Client: The target is a DNA-binding helix-turn-helix protein from Coprococcus comes, possibly just one domain of it: MCIITFYGKQYLSMKILLSKIMYEHNLSIRQVALICGLSPATIQKVMKEGSNPTIRTLAMISKGLKVPITDLFDLEE
My starting nanobody, numbered sequentially along the chain, is: EVQLVESGGGVVQPGGSLRLSCVASRIDVSKKIMAWYRQTPGNQRDWLATIFRGGGTMYADSVKGRFTVSRDNAKNTVYLQMNSLRPEDTALYYCRDLRYDYWGQGTLVTVSS

Predicted complex (target, then binder):
Amino acid sequence: MCIITFYGKQYLSMKILLSKIMYEHNLSIRQVALICGLSPATIQKVMKEGSNPTIRTLAMISKGLKVPITDLFDLEE
Amino acid sequence: EVQLVESGGGVVQPGGSLRLSCVASRIDVSKKIMAWYRQTPGNQRDWLATIFRGGGTMYADSVKGRFTVSRDNAKNTVYLQMNSLRPEDTALYYCRDLRYDYWGQGTLVTVSS
Repeated sequence: MCIITFYGKQYLSMKILLSKIMYEHNLSIRQVALICGLSPATIQKVMKEGSNPTIRTLAMISKGLKVPITDLFDLEE
Repeated sequence: EVQLVESGGGVVQPGGSLRLSCVASRIDVSKKIMAWYRQTPGNQRDWLATIFRGGGTMYADSVKGRFTVSRDNAKNTVYLQMNSLRPEDTALYYCRDLRYDYWGQGTLVTVSS
């Protein structure tokens, strides 16, 4: 008899830091969208608590804001 | 508990330079987004400079070209090099982990003749 058990991963809790970065640096949604070549709606979506942006979206934000991509999120709180 | 100790403030003439230090304990500054702020009496703290974990930096327009943020991971210390100081740079200067509202005592910089 073979029993296979899968536990949920605690790593699913990813915190996106874009909102905090924008707040502390006085950056508006419109400014960030323009600089990064993304729509304001996309920026708003990434800013929401619990968002799960694609790596491509994070890379575009990283390049536009000149923030290292690893500084746009935390995997631990 | 996390402690951030700012130092290096003092009295300097206009056009002079100072280097501020922020020595951290109980956190590793190389793994944090660290930032400098300043405050004048009766006003809120103003953001000045940020150093990201990956080494990138941002500066407020008021200090860009004059101030440089850096860190020394071996000493767990963040620096603010301030050049071409002006009387309006007179303030209490603070460092912190950008994500958290830990504020130390700050270090006073006075720019006057």
Where does it sit?

Consultant: On the target's helical residues L17, K20, I21, E24, H25, L65, T70 and D71, loop residues K66, V67 and P68, and strand residues F73 and D74. The structures are modeled, so every binding effect is a prediction, not a measurement.

Client: What does R53K do in the nanobody's CDR2?

Consultant: It is predicted to diminish binding sharply. R53 forms salt bridges with target D71 and D74 and hydrogen bonds to the backbone of T70 and F73. Lysine gives no reliable pose, so charge alone seems insufficient without arginine's branched hydrogen-bond donor group.

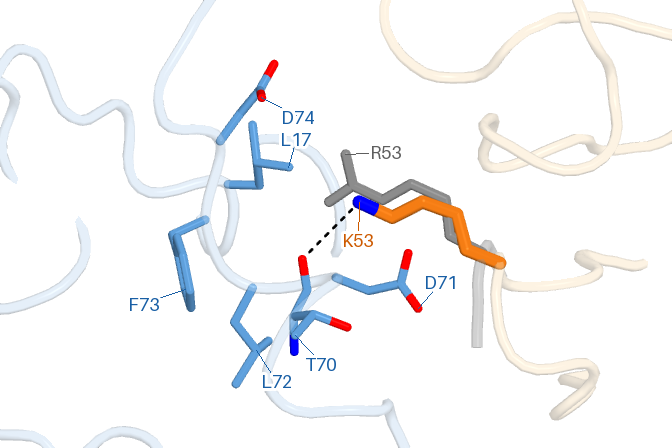
R53K near target T70, D71, F73 and D74, with the old side chain gray, the new one orange and target residues blue. Each close-up shows one of several predicted models, with close polar atoms joined by dashes; the discussion ignores those that don't recur across predictions.

Client: And F52L, next door?

Consultant: That variant underperforms badly in silico. F52 lies against target I21, V67, P68 and D71, whereas the leucine variant cannot be placed confidently. This largely nonpolar patch may need a broad ring.

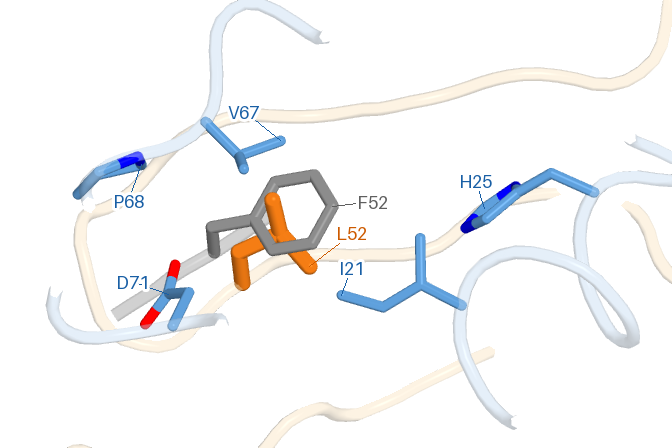
F52L with target I21, H25, V67, P68 and D71.

Client: What about G56A, also in CDR2?

Consultant: Predicted binding is essentially unchanged. Glycine only grazes target P68, and alanine rests against it with no evident benefit. The starting design remains the parent, the best so far, on which each mutation is made.

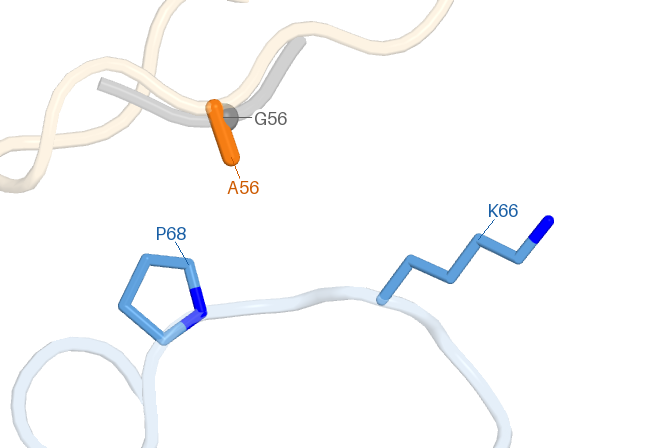
G56A beside target K66 and P68.

Client: How does R96W fare in CDR3?

Consultant: The predicted effect is strongly negative. R96 pairs with target E24, though it also sits near the like-charged K20. Tryptophan yields no dependable pose, suggesting that the salt bridge matters more than relieving that repulsion.

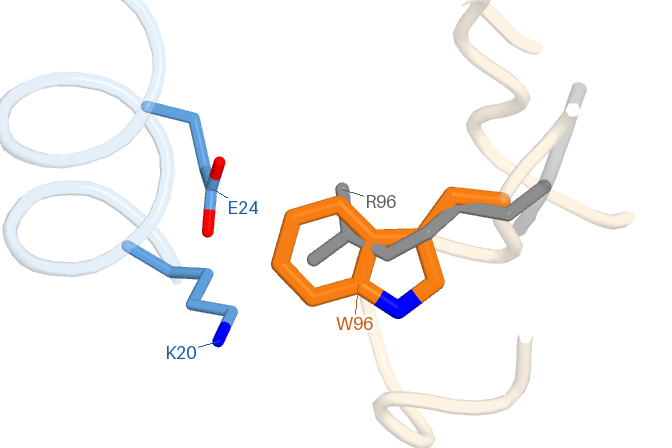
R96W near target K20 and E24.

Client: And G54F in CDR2?

Consultant: It is inferior by the score. The backbone hydrogen bond to target D71 survives, and the ring adds contact with P68 and T70. Those contacts don't explain the decline; perhaps the loop prefers glycine's conformational freedom.

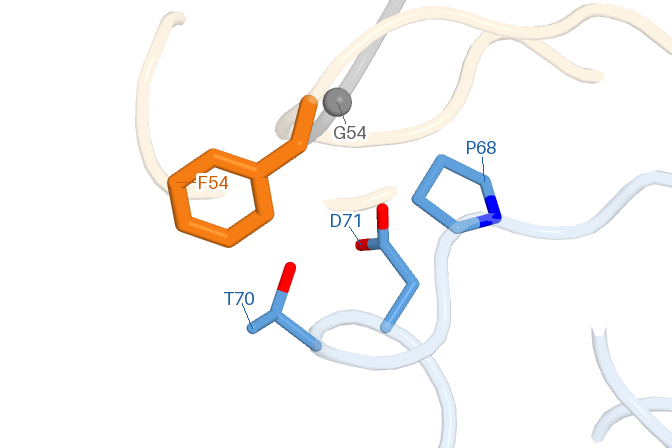
G54F with target P68, T70 and D71.

Client: What happens with F52Y?

Consultant: Predicted binding is greatly reduced. Phenylalanine's fit against target I21, V67, P68 and D71 gives way to an uncertain pose. The only addition is a hydroxyl, which may be poorly accommodated at the ring's tip.

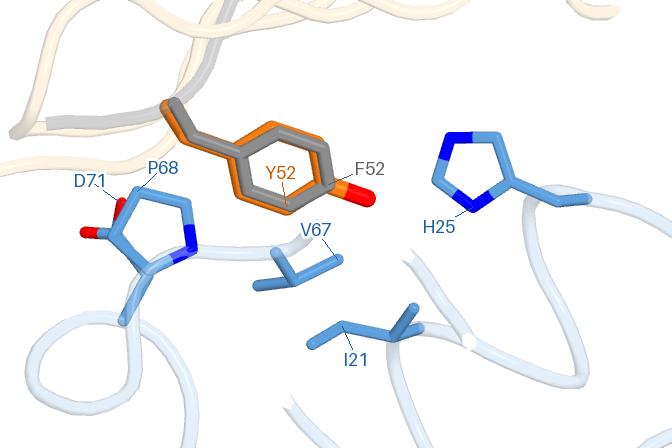
F52Y among target I21, H25, V67, P68 and D71.

Client: And R96Y?

Consultant: It is far inferior by the score, with no trustworthy pose. Like tryptophan, tyrosine is bulky and neutral, so it cannot reproduce arginine's salt bridge to target E24.

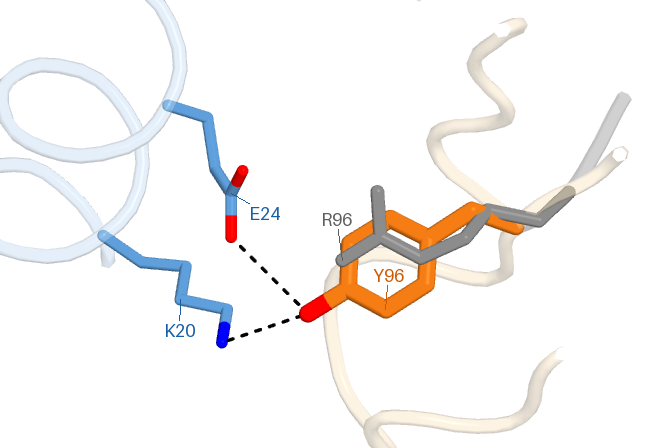
R96Y beside target K20 and E24.

Client: What does R99E do in CDR3?

Consultant: It is predicted to diminish binding severely. R99 forms a salt bridge with target D74, while the glutamate variant has no convincing placement. Reversing the charge probably turns attraction into repulsion.

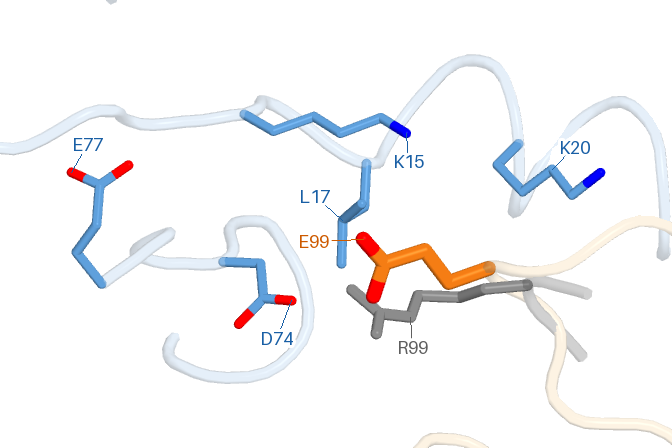
R99E with target K15, L17, K20, D74 and E77.

Client: How about F52V?

Consultant: The predicted effect is heavily negative, and the pose is unreliable. Valine is probably too short to span the target surface from I21 to P68 as phenylalanine does.

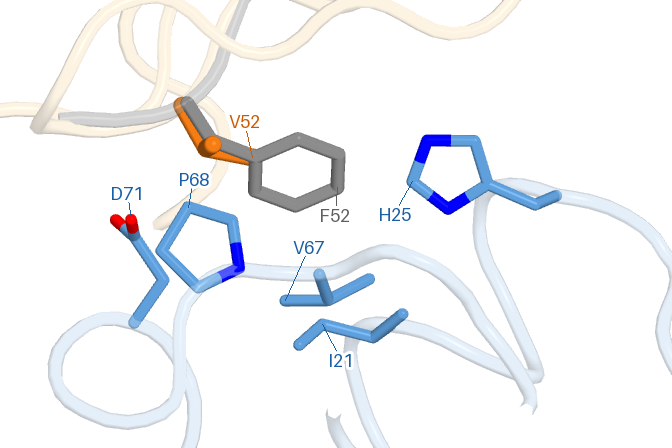
F52V, laid onto the parent's pose, with target I21, H25, V67, P68 and D71.

Client: And R53L?

Consultant: It underperforms by a wide margin in silico, with no credible pose. Leucine offers neither a charge for target D71 and D74 nor side-chain donors for the backbone of T70 and F73.

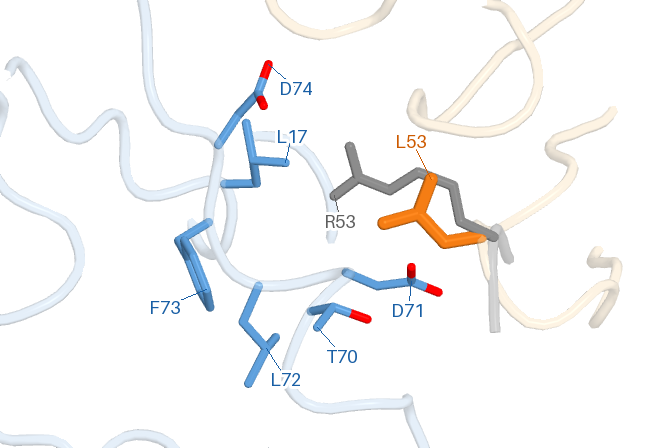
R53L near target T70, D71, F73 and D74.

Client: What about L98I in CDR3?

Consultant: It is predicted to boost binding, and this variant becomes the parent. Both side chains lean on target K20 and E24, so the contacts don't explain the gain. Isoleucine's branching near the backbone might steady the loop.

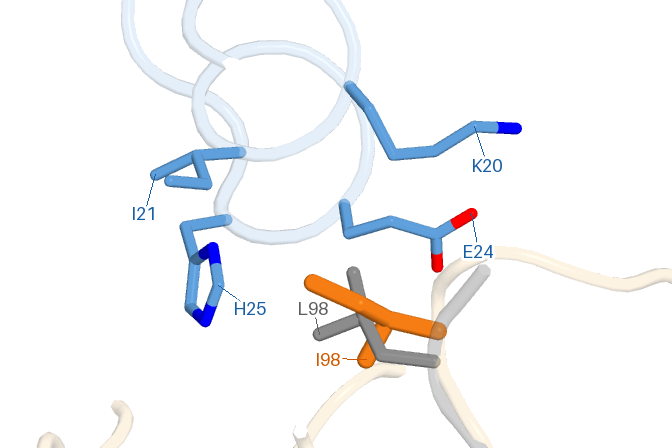
L98I with target K20, I21, E24 and H25.

Client: With I98 in place, what does R99Y do?

Consultant: Predicted binding is much reduced. In this parent, R99 touches target L17 as well as pairing with D74. Tyrosine lies against K15, L17 and K20 but loses the salt bridge, and the wider contact apparently cannot compensate.

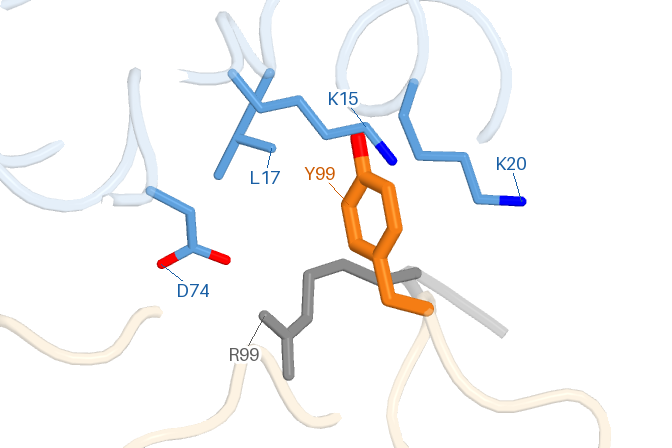
R99Y among target K15, L17, K20 and D74.

Client: And G54N?

Consultant: By the score, it is far inferior. Asparagine touches target P68, but the backbone hydrogen bond to D71 disappears. Together with G54F, this suggests that a side chain here disturbs how the loop sits.

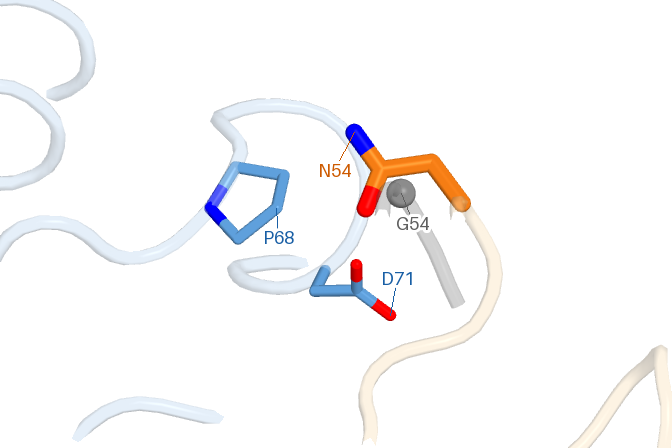
G54N beside target P68 and D71.

Client: How does F52W fare?

Consultant: It strongly outperforms the parent in silico and replaces it. In the I98 background, F52 contacts target V67, P68 and D71; tryptophan keeps those and also reaches I21 and H25. Its fused rings plausibly cover the patch more fully than leucine, valine or phenylalanine, without tyrosine's protruding hydroxyl.

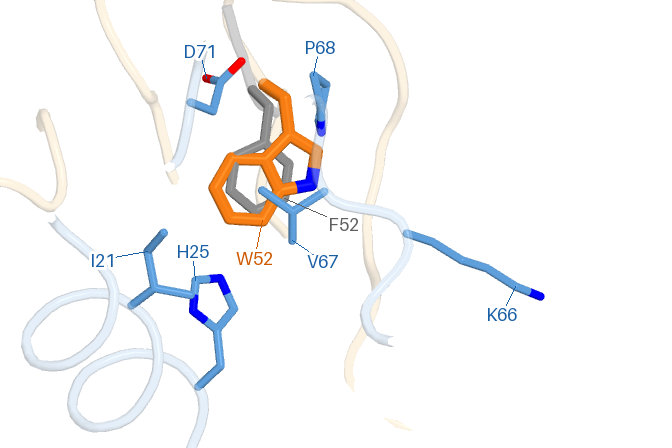
F52W with target I21, H25, K66, V67, P68 and D71.

Client: On the parent carrying W52 and I98, what about R99V?

Consultant: The predicted effect is negative. Valine keeps the contact with target L17 but gives up the salt bridge to D74. Nanobody Y100 gains a hydrogen bond to D74, which seems an incomplete substitute.

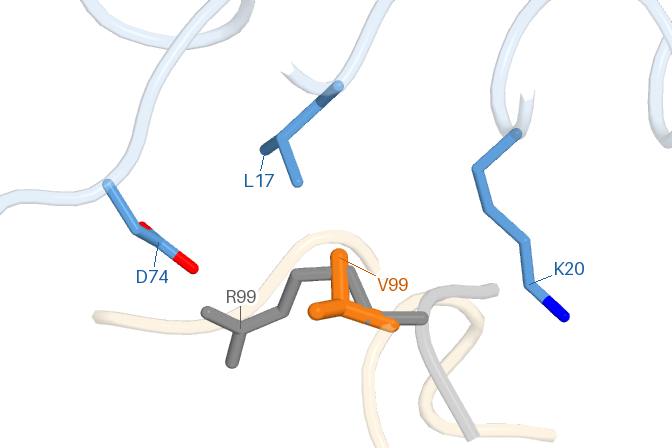
R99V near target L17, K20 and D74.

Client: And R96K?

Consultant: It is predicted to diminish binding. Lysine retains the salt bridge with target E24, but elsewhere nanobody G54 loses its backbone hydrogen bond to D71. The different side chain may shift how the whole nanobody is seated.

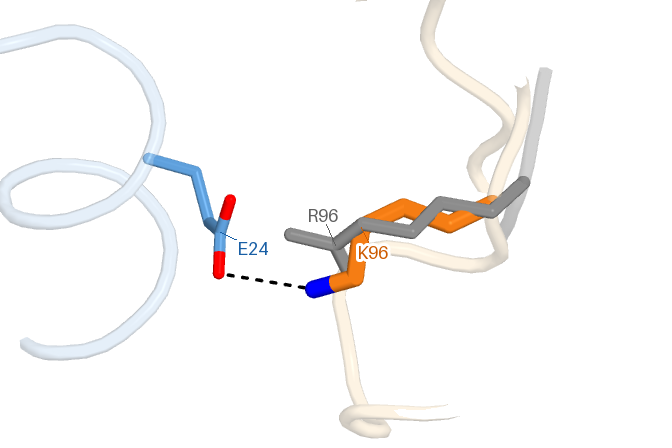
R96K with target E24.

Client: What does R53Y do?

Consultant: Predicted binding is drastically reduced, and no reliable pose emerges. Like lysine and leucine, tyrosine seems unable to engage target D71, D74 and the backbone of T70 and F73 all at once.

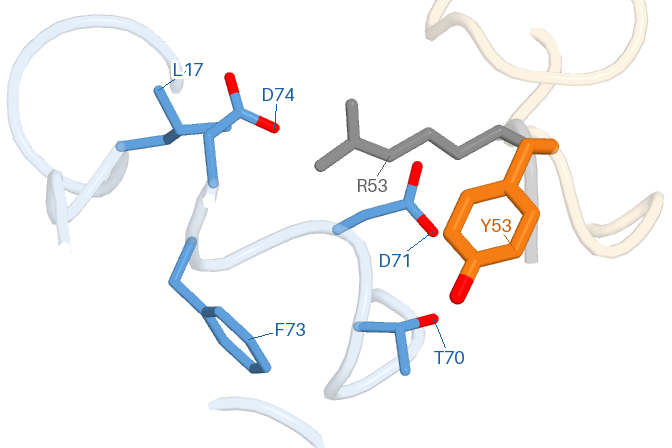
R53Y, laid onto the parent's pose, with target L17, T70, D71, F73 and D74.

Client: And T50S in CDR2?

Consultant: It underperforms in silico. Serine, like threonine, touches target H25 and hydrogen bonds to it, so the contacts leave the drop unexplained. Threonine's methyl may help orient the hydroxyl.

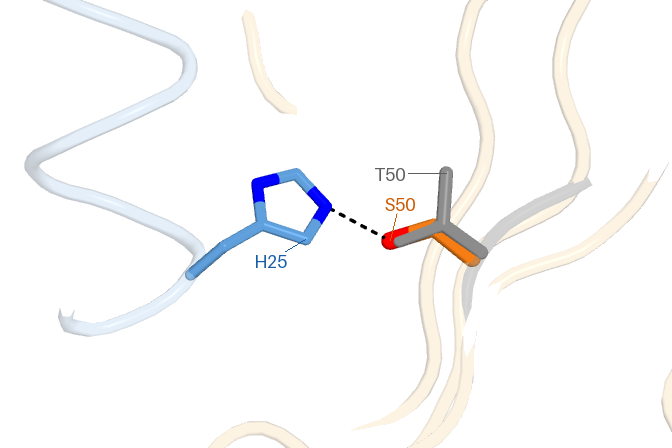
T50S beside target H25.

Client: Which design comes out best overall?

Consultant: The one carrying L98I and F52W, which is far superior to the start by the score and has a confidently modeled interface. Its sequence is: EVQLVESGGGVVQPGGSLRLSCVASRIDVSKKIMAWYRQTPGNQRDWLATIWRGGGTMYADSVKGRFTVSRDNAKNTVYLQMNSLRPEDTALYYCRDIRYDYWGQGTLVTVSS

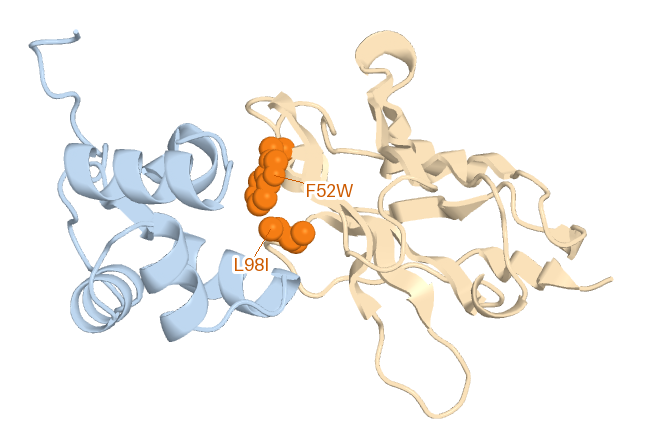
The final complex, with the target pale blue, the nanobody pale orange and the side chains changed by F52W and L98I as orange spheres.

Client: So what does this target want from a binder?

Consultant: The predictions favor a large aromatic side chain on the nonpolar patch, with arginines meeting the surrounding acids. Tryptophan at nanobody position 52 covers target I21, H25, V67, P68 and D71. Nanobody R53 engages target D71, D74 and nearby backbone, R96 pairs with target E24, and R99 with target D74.

They also favor, in the nanobody, isoleucine at 98 against target E24, threonine at 50 against target H25, and glycine at 54, whose backbone bonds to target D71. Position 56 tolerates alanine. Nanobody I33 touches target D71, Y37 hydrogen bonds to target E24, and W47 and M58 rest on target H25, though no variant tests these.

The predictions argue against smaller aliphatic residues or tyrosine at 52, adding a side chain at 54, and trading the arginines' salt bridges for nonpolar contact. Even lysine, which keeps the charge, is a poorer choice at 53 and 96.